# Designing a minibinder for a CpXC domain protein

The target is a CpXC domain-containing protein from unclassified Muribaculaceae: MIPGPANILSCPFCGSEKEVMSLVSGNTFGGTVWSDTRREYPMLPEVSPIQQCPHCKKYYFIEQAKREYSKDPESEMRSFMKLGNLSFQELKEAINQMESLSLSKMQRWILNHQYFMAYNDAFRRQTETVAFPPSEEDEAFYQQVIEELLDGIDQSSDYELFHAELLRETGRFEEAKEVLSHHKNEEDRWVVDAMLRHINDEDTLPFLLIKEGEVVG

The starting binder has 90 residues and four helices: DDELVERYVERIIEAVEYFLENEAPDPDDPDYDPETTARYINDIIEVGLRENGFVVLNSSGANRIVREYEETGKLDFEELREYLRRVMRR

The two are predicted to dock like this:
């Protein structure tokens, strides 16, 4: 992985600038893949499609920001060292802020998918002192987000596994099995079999499919 | 959404084209490894899709397109565009 110069984003609301990481090159080698589609690639750090302005605190899509490469040679390491994702609480704030906007279907999907990943990241990082689920109110909002994601799927075979995962995570096991029964791609049999095992165990939590480059699901 | 989808599609296509023109080994090169080169193409596609929440857990149409490149040294860019459009439109 080779970091590049930071991208300088200009807030579309107030013009205030922030730096986000860029990459010259990276790869998916040694990656970890979860059933909920979370990918953790040590050589491909993620830059969130949703950013928060450091001045006005409004959230915006990174695509809406004017951007230029930094000319500061120290920006590569500085922006890489500041890499971080929004929490699911921050993404809920973003969803609520943008509720008054006329979002496209793609923008709504991006927001909801980011929230879904971040909520499950709280599960992945839970400790004995940090309980999961975080609260009944957070879990209710998470369920609402899942329903919106389900509504956004057009029954494409490319999304059958994700469809089944959303159903499994909400305890809709028979519906998840029905969706999986239609998935005929033989190369995916091992994923289907893993999902079916977790369905049979009535497990609604994300689980590992690949750990550090090795199939474990 | 159509304009946004096309913008993301073309960004991914341009990244793949850049790789093939400037970084990938020539298929006649004794160091050419078609499996490794195909893996890099797949990585570029996956990165472009992931940044916007278009994640596919399974082997996909991209897997078939990438496998054809591995076998023949040729990548069907129109088929890749069609796959990317399908995934992004859901």
């Amino acid at each position: 992985m080779i970091p590049g110069p930071a991208n300088i984003l200009s807030c579309p609301f107030c013009g205030s600038e922030k730096e986000v990481m860029s990459l010259v090159s990276g790869n998916t080698f040694g990656g970890t893949v979860w059933s909920d589609t979370r990918r953790e690639y040590p050589m491909l750090p993620e830059v969130s499609p949703i950013q928060q302005c450091p001045h006005c605190k409004k959230y915006y899509f990174i695509e809406q920001a004017k951007r230029e490469y930094s000319k500061d040679p120290e920006s590569e390491m500085r922006s890489f060292m500041k890499l971080g994702n929004l929490s699911f609480q921050e993404l809920k704030e973003a969803i609520n802020q943008m509720e008054s906007l006329s979002l496209s279907k793609m923008q709504r999907w991006i927001l909801n998918h980011q929230y879904f990943m971040a909520y499950n990241d709280a599960f992945r990082r839970q400790t004995e002192t940090v309980a999961f689920p975080p609260s009944e109110e957070d879990e209710a909002f998470y369920q609402q987000v899942i329903e919106e994601l389900l509504d956004g799927i057009d029954q494409s075979s490319d999304y059958e596994l994700f469809h089944a995962e959303l159903l499994r995570e909400t305890g809709r096991f028979e519906e998840a099995k029905e969706v999986l029964s239609h998935h005929k791609n033989e190369e995916d049999r091992w994923v289907v079999d893993a999902m079916l095992r977790h369905i049979n165990d009535e497990d609604t939590l994300p689980f590992l499919l690949i750990k550090e480059g090795e199939v474990v699901g | 959404d159509d304009e946004l989808v096309e913008r993301y599609v073309e960004r991914i296509i341009e990244a793949v084209e850049y790789f093939l023109e400037n970084e990938a080994p020539d298929p006649d090169d004794p160091d050419y490894d078609p499996e490794t080169t195909a893996r890099y193409i797949n990585d570029i596609i996956e990165v472009g899709l992931r940044e916007n929440g278009f994640v596919v857990l399974n082997s996909s149409g991209a897997n078939r397109i990438v496998r054809e490149y591995e076998e023949t040294g040729k990548l069907d860019f129109e088929e890749l565009r069609e796959y990317l459009r399908r995934v992004m439109r859901r």

The site spans the target's T28–L44 stretch, a helical patch at M106 and W109, and an acidic region around D158, Y159, E187 and D188. Nothing is measured in a lab: all structures and effects are computed.

## Round 1

What does R50F+F54K do to the starting design?

Computed binding goes down sharply, and no reliable pose remains. In helix 2, binder R50 lay against target R39 and Y41 and hydrogen-bonded to L44's backbone, while loop residue F54 covered target M106 and W109. Putting a charge on that hydrophobic patch may be costly, but either substitution could be responsible.

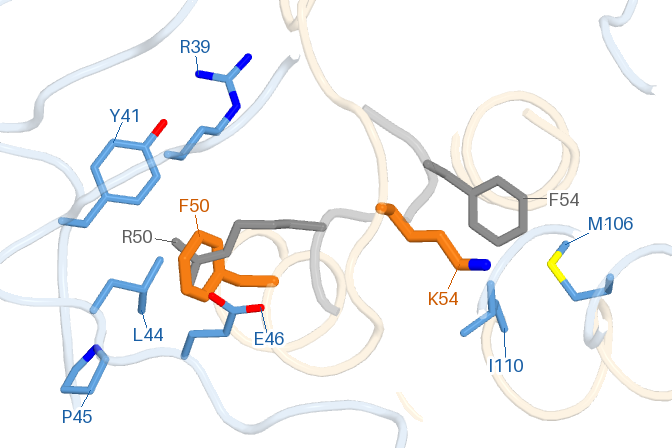
R50F+F54K near target R39, Y41 and M106, with old side chains gray, new ones orange and target residues blue. Here and below, any dashes link polar atoms that lie close in one sampled model; the text follows the consensus of the predictions, so the two can differ.

## Round 2

How does E23I+R90P fare?

It is a better predicted binder and becomes the current lead. Binder position 23, previously without a stable contact, now touches target V24. At the C-terminus, proline gives up arginine's hydrogen bond to target G152 but retains the packing on W109 and Y159 and the backbone bond with D154. Either substitution could supply the gain.

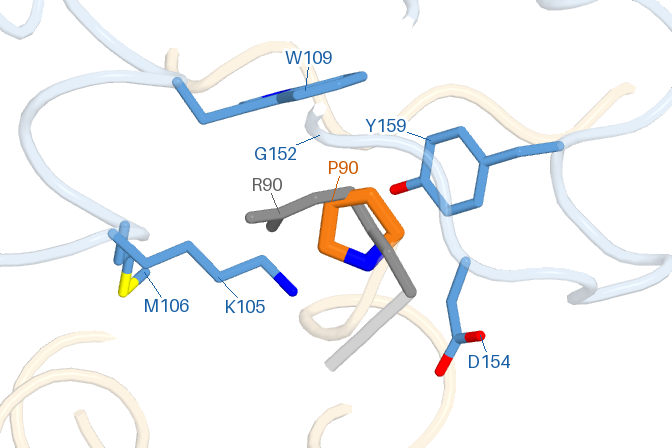
R90P with target W109, G152, D154 and Y159.

## Round 3

What happens with R50W in helix 2?

Computed binding is essentially unchanged, so the current lead stands. Its arginine only grazes target R39, Y41 and E46, whereas tryptophan rests against R39 and E46. Tolerance of a ring here casts more suspicion on F54K in round 1.

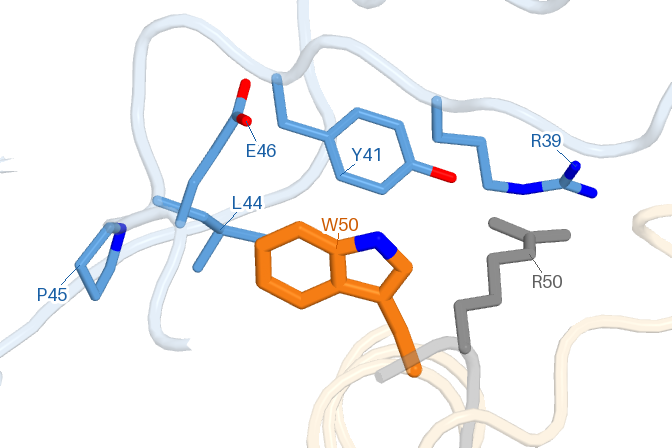
R50W beside target R39, Y41 and E46.

## Round 4

What does V5W do in helix 1?

Computed binding goes down, and valine stays. Tryptophan presses on target M106, which valine merely brushed, but binder L4 loses contact with target E63. The bulky ring may shift the helix.

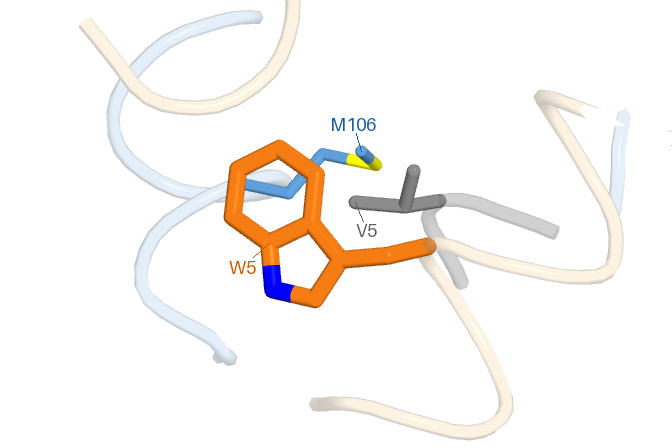
V5W beside target M106.

## Round 5

How does R86L in helix 4 compare?

It is a much poorer predicted binder, with no dependable pose, and is dropped. Binder R86 formed a salt bridge with target D158, which leucine cannot do. As the only change, it suggests that this charge pair anchors the interface.

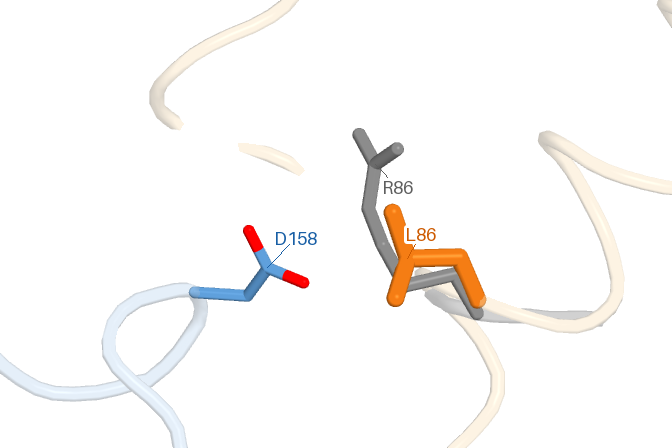
R86L, overlaid on the earlier pose, with target D158.

## Round 6

What follows from N63D+R89E?

Computed binding goes down steeply, leaving the pose uncertain and the current lead in place. Binder N63, in helix 3, only skimmed target E187, and R89 in the tail had no consistent partner. Lost contacts explain little, but both substitutions add negative charge that the acidic region may repel.

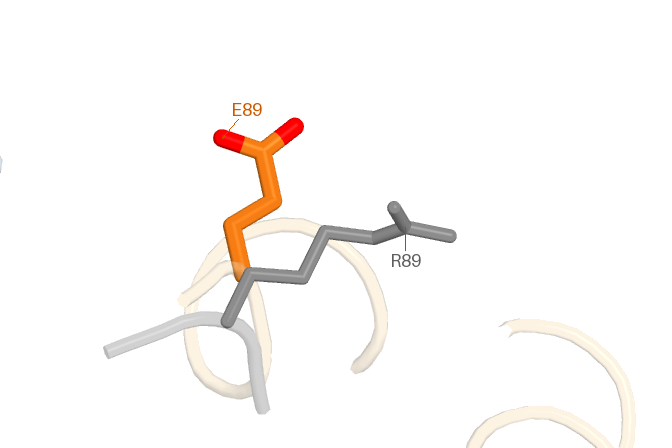
R89E, overlaid on the earlier pose, with no target residue close enough to draw.

## Round 7

What is the effect of F54L+P90S?

The variant is a far poorer predicted binder that cannot be placed reliably, and it is discarded. Binder F54 covered target M106 and W109, and P90 sat against W109 and Y159. Both replacements plausibly offer too little hydrophobic surface. Position 54 has now figured in two large losses, though never alone.

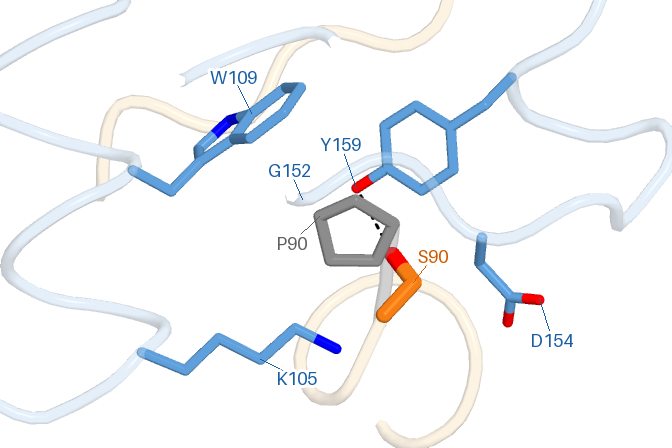
P90S near target W109, D154 and Y159.

## Round 8

Does D1I+Y40S change anything?

Computed binding holds level, and neither is kept. The binder's N-terminal D1 hydrogen-bonded to target S104 and M106's backbone, while isoleucine finds no lasting partner. Position 40 in helix 2 has none before or after. D1's bonds seem dispensable, though a new one from binder N63 to target E187 may compensate.

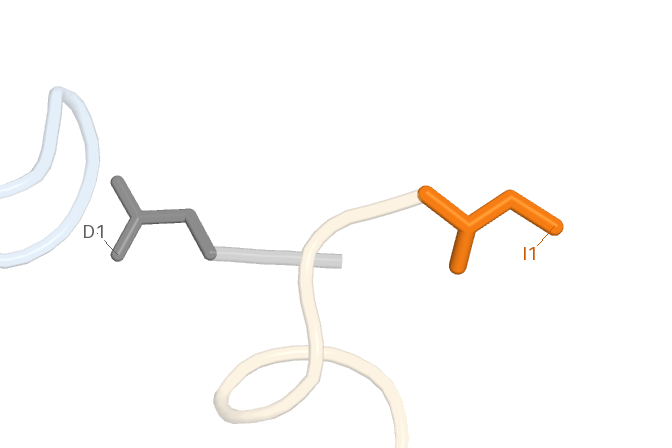
D1I, with the old binder overlaid on the new pose and no target residue close enough to draw.

## Round 9

What does V55Q do in the loop after helix 2?

Computed binding goes up, making this the current lead. Valine lay against target T37 and R39, and glutamine instead hydrogen-bonds to T37's backbone. Binder L57 also gains contact with target S35. An amide probably suits the exposed polar groups of this strand.

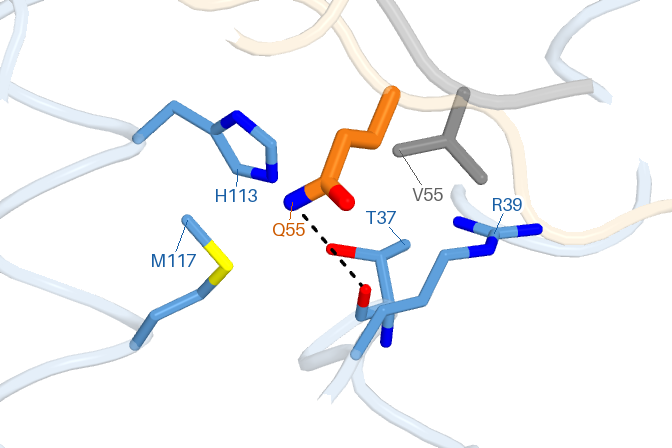
V55Q near target T37 and R39.

## Round 10

Where does V47I+N52M+S60A leave the design?

It is a better predicted binder, and all three carry forward. In helix 2, isoleucine maintains valine's contact with target L44, and methionine reaches target M106, where asparagine only brushed P49 and I110. In helix 3, A60 newly touches target N185. Binder R50 also gains a salt bridge with target E46. Added nonpolar contact may help, but no substitution is isolated.

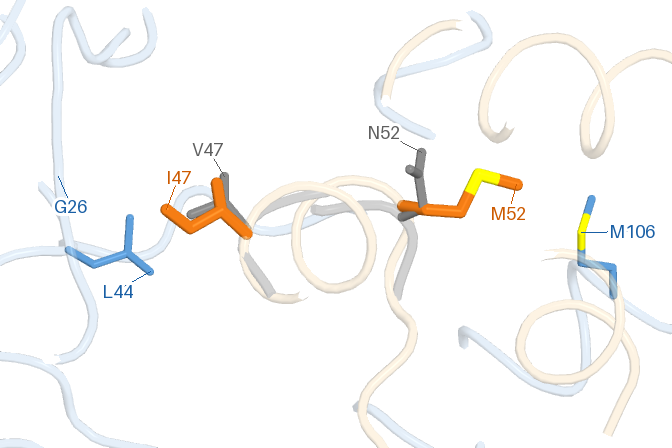
V47I and N52M with target G26, L44 and M106.

## Round 11

How does R67S+P90V perform?

Computed binding stays about the same, so the current lead remains. Serine in helix 3 removes the salt bridge to target E187. The terminal valine preserves contact with target W109 and Y159 and adds M106. Either the bridge matters little or the two effects offset each other.

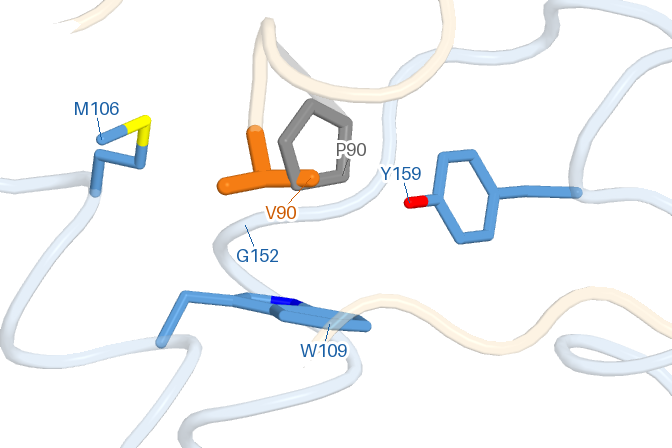
P90V with target M106, W109 and Y159.

## Round 12

What comes of N58E+V87M?

It is a poorer predicted binder and is set aside. At loop position 58, glutamate still touches target D158 and L161, trading a hydrogen bond to S157's backbone for bonds to those of E160 and L161. In helix 4, M87 keeps its backbone bond to target Y159 and adds packing on D158 and Y159. Binder R50, Q55 and Y83 lose contacts, which may outweigh these gains.

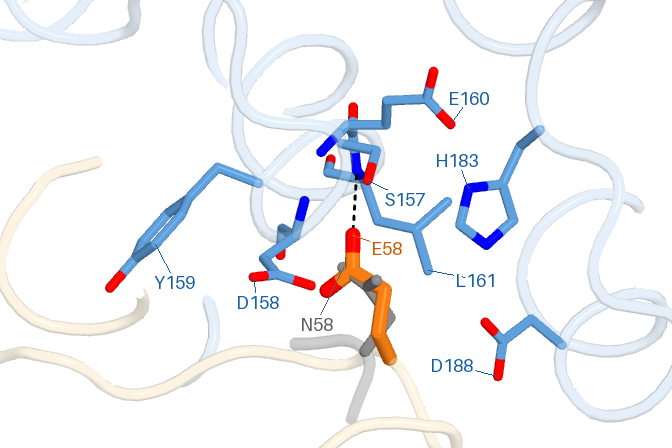
N58E among target S157, D158, E160 and L161.

## Round 13

What about Y83T in helix 4?

Computed binding barely moves, and tyrosine is retained. Its contact with target D158 disappears, while binder S59 and V87 begin to engage that residue. Neighbors can apparently stand in for the ring.

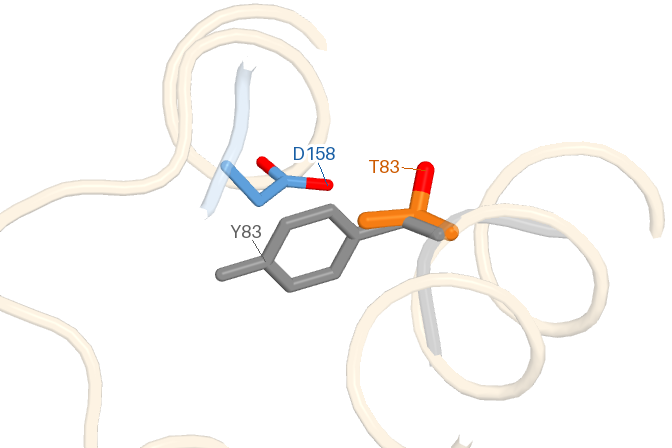
Y83T near target D158.

## Round 14

What does I47Y do in helix 2?

It is a comparable predicted binder and is not adopted. Tyrosine keeps isoleucine's contact with target L44 and extends to L23, while binder R11 loses its salt bridge with target E63. There seems to be room for a ring, without net benefit.

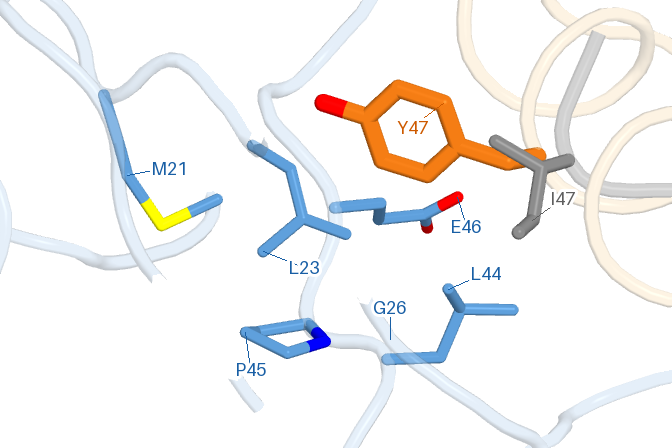
I47Y beside target L23 and L44.

## Round 15

How does V56Y+G61I turn out?

Computed binding goes down, so both are dropped. Loop position 56 keeps its backbone bond to target R39 but loses valine's packing on Y159, and binder Q55 loses its bond to target T37. Position 61 in helix 3 only grazes target D158 either way. Extra bulk at either position may disturb the loop.

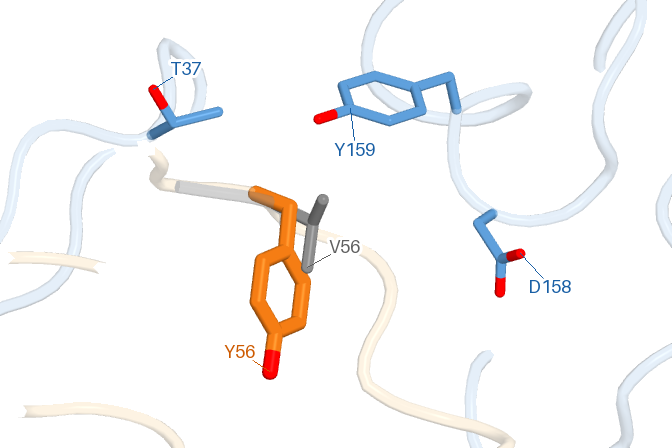
V56Y near target T37, D158 and Y159.

## Round 16

What results from Y8V+R39K+N58E?

Computed binding is roughly unchanged, and none carries forward. In helix 1, valine forfeits tyrosine's contacts with target E63. In helix 2, binder K39 still touches target F29 and adds a hydrogen bond to T28. Binder E58 again bonds to target E160's backbone instead of S157's. This points toward V87M as round 12's problem, unless the other substitutions mask a cost of glutamate.

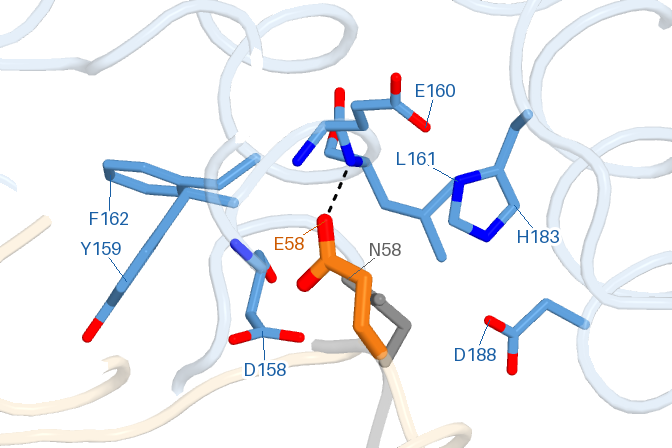
N58E near target D158, E160 and L161.

## Round 17

How does N58S+M88F compare?

Computed binding goes up, and it becomes the current lead. Serine leaves asparagine's target partners S157, D158 and L161 and hydrogen-bonds to D188. In helix 4, phenylalanine settles against target M106, which methionine hardly reached. A small hydrogen-bond donor and a hydrophobic ring each plausibly suit their surroundings, so the credit cannot be assigned.

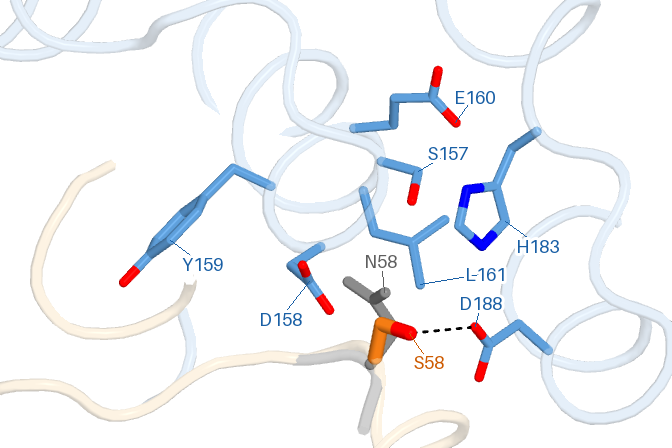
N58S with target S157, D158, L161 and D188.

## Round 18

What does R39N do in the binder's helix 2?

Computed binding shows little change, and arginine stays. Asparagine loses the contact with target F29 and makes no other, suggesting that this contact contributes little.

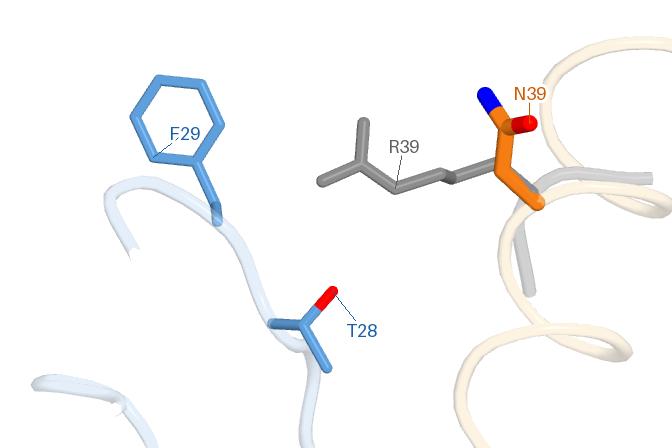
Binder R39N near target T28 and F29.

## What the target wants

The best design comes from round 17 and carries E23I+V47I+N52M+V55Q+N58S+S60A+M88F+R90P. It is a far better predicted binder than the start, with a confidently modelled interface: DDELVERYVERIIEAVEYFLENIAPDPDDPDYDPETTARYINDIIEIGLREMGFQVLSSAGANRIVREYEETGKLDFEELREYLRRVFRP

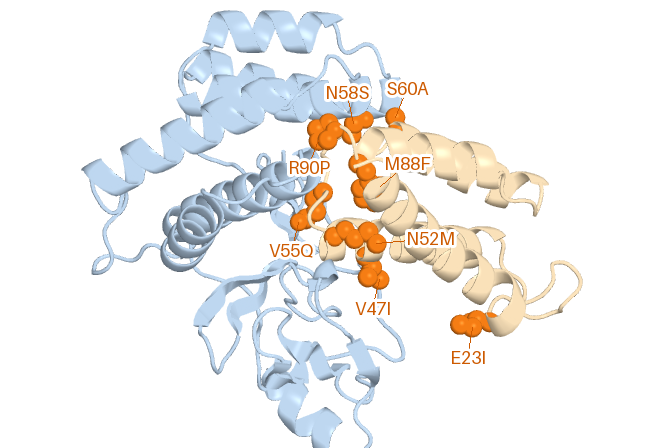
The final complex, with the target pale blue, the binder pale orange and changed side chains as orange spheres.

The predictions favor a positive side chain at binder position 86, paired with target D158. They also favor hydrophobic cover for target M106, W109 and Y159, supplied by binder F54, F88 and P90, although those positions were only changed alongside others.

In the binder's central loop, they favor glutamine at 55, the only single substitution to improve computed binding, though its bond to target T37 does not persist in the final model. Compact V56 holds target R39 and Y159, and small, polar S58 meets D188. Binder I47 provides nonpolar contact with target L44, and the untested D43 and E46 hydrogen-bond to target T28 and Y41, respectively.

Binder positions 1, 8, 39, 40, 50, 67 and 83 appear more forgiving. The predictions argue against losing R86 or putting tryptophan at 5 and, less conclusively, against replacing F54, adding negative charge at 63 and 89, or adding bulk at 56, 61 and 87.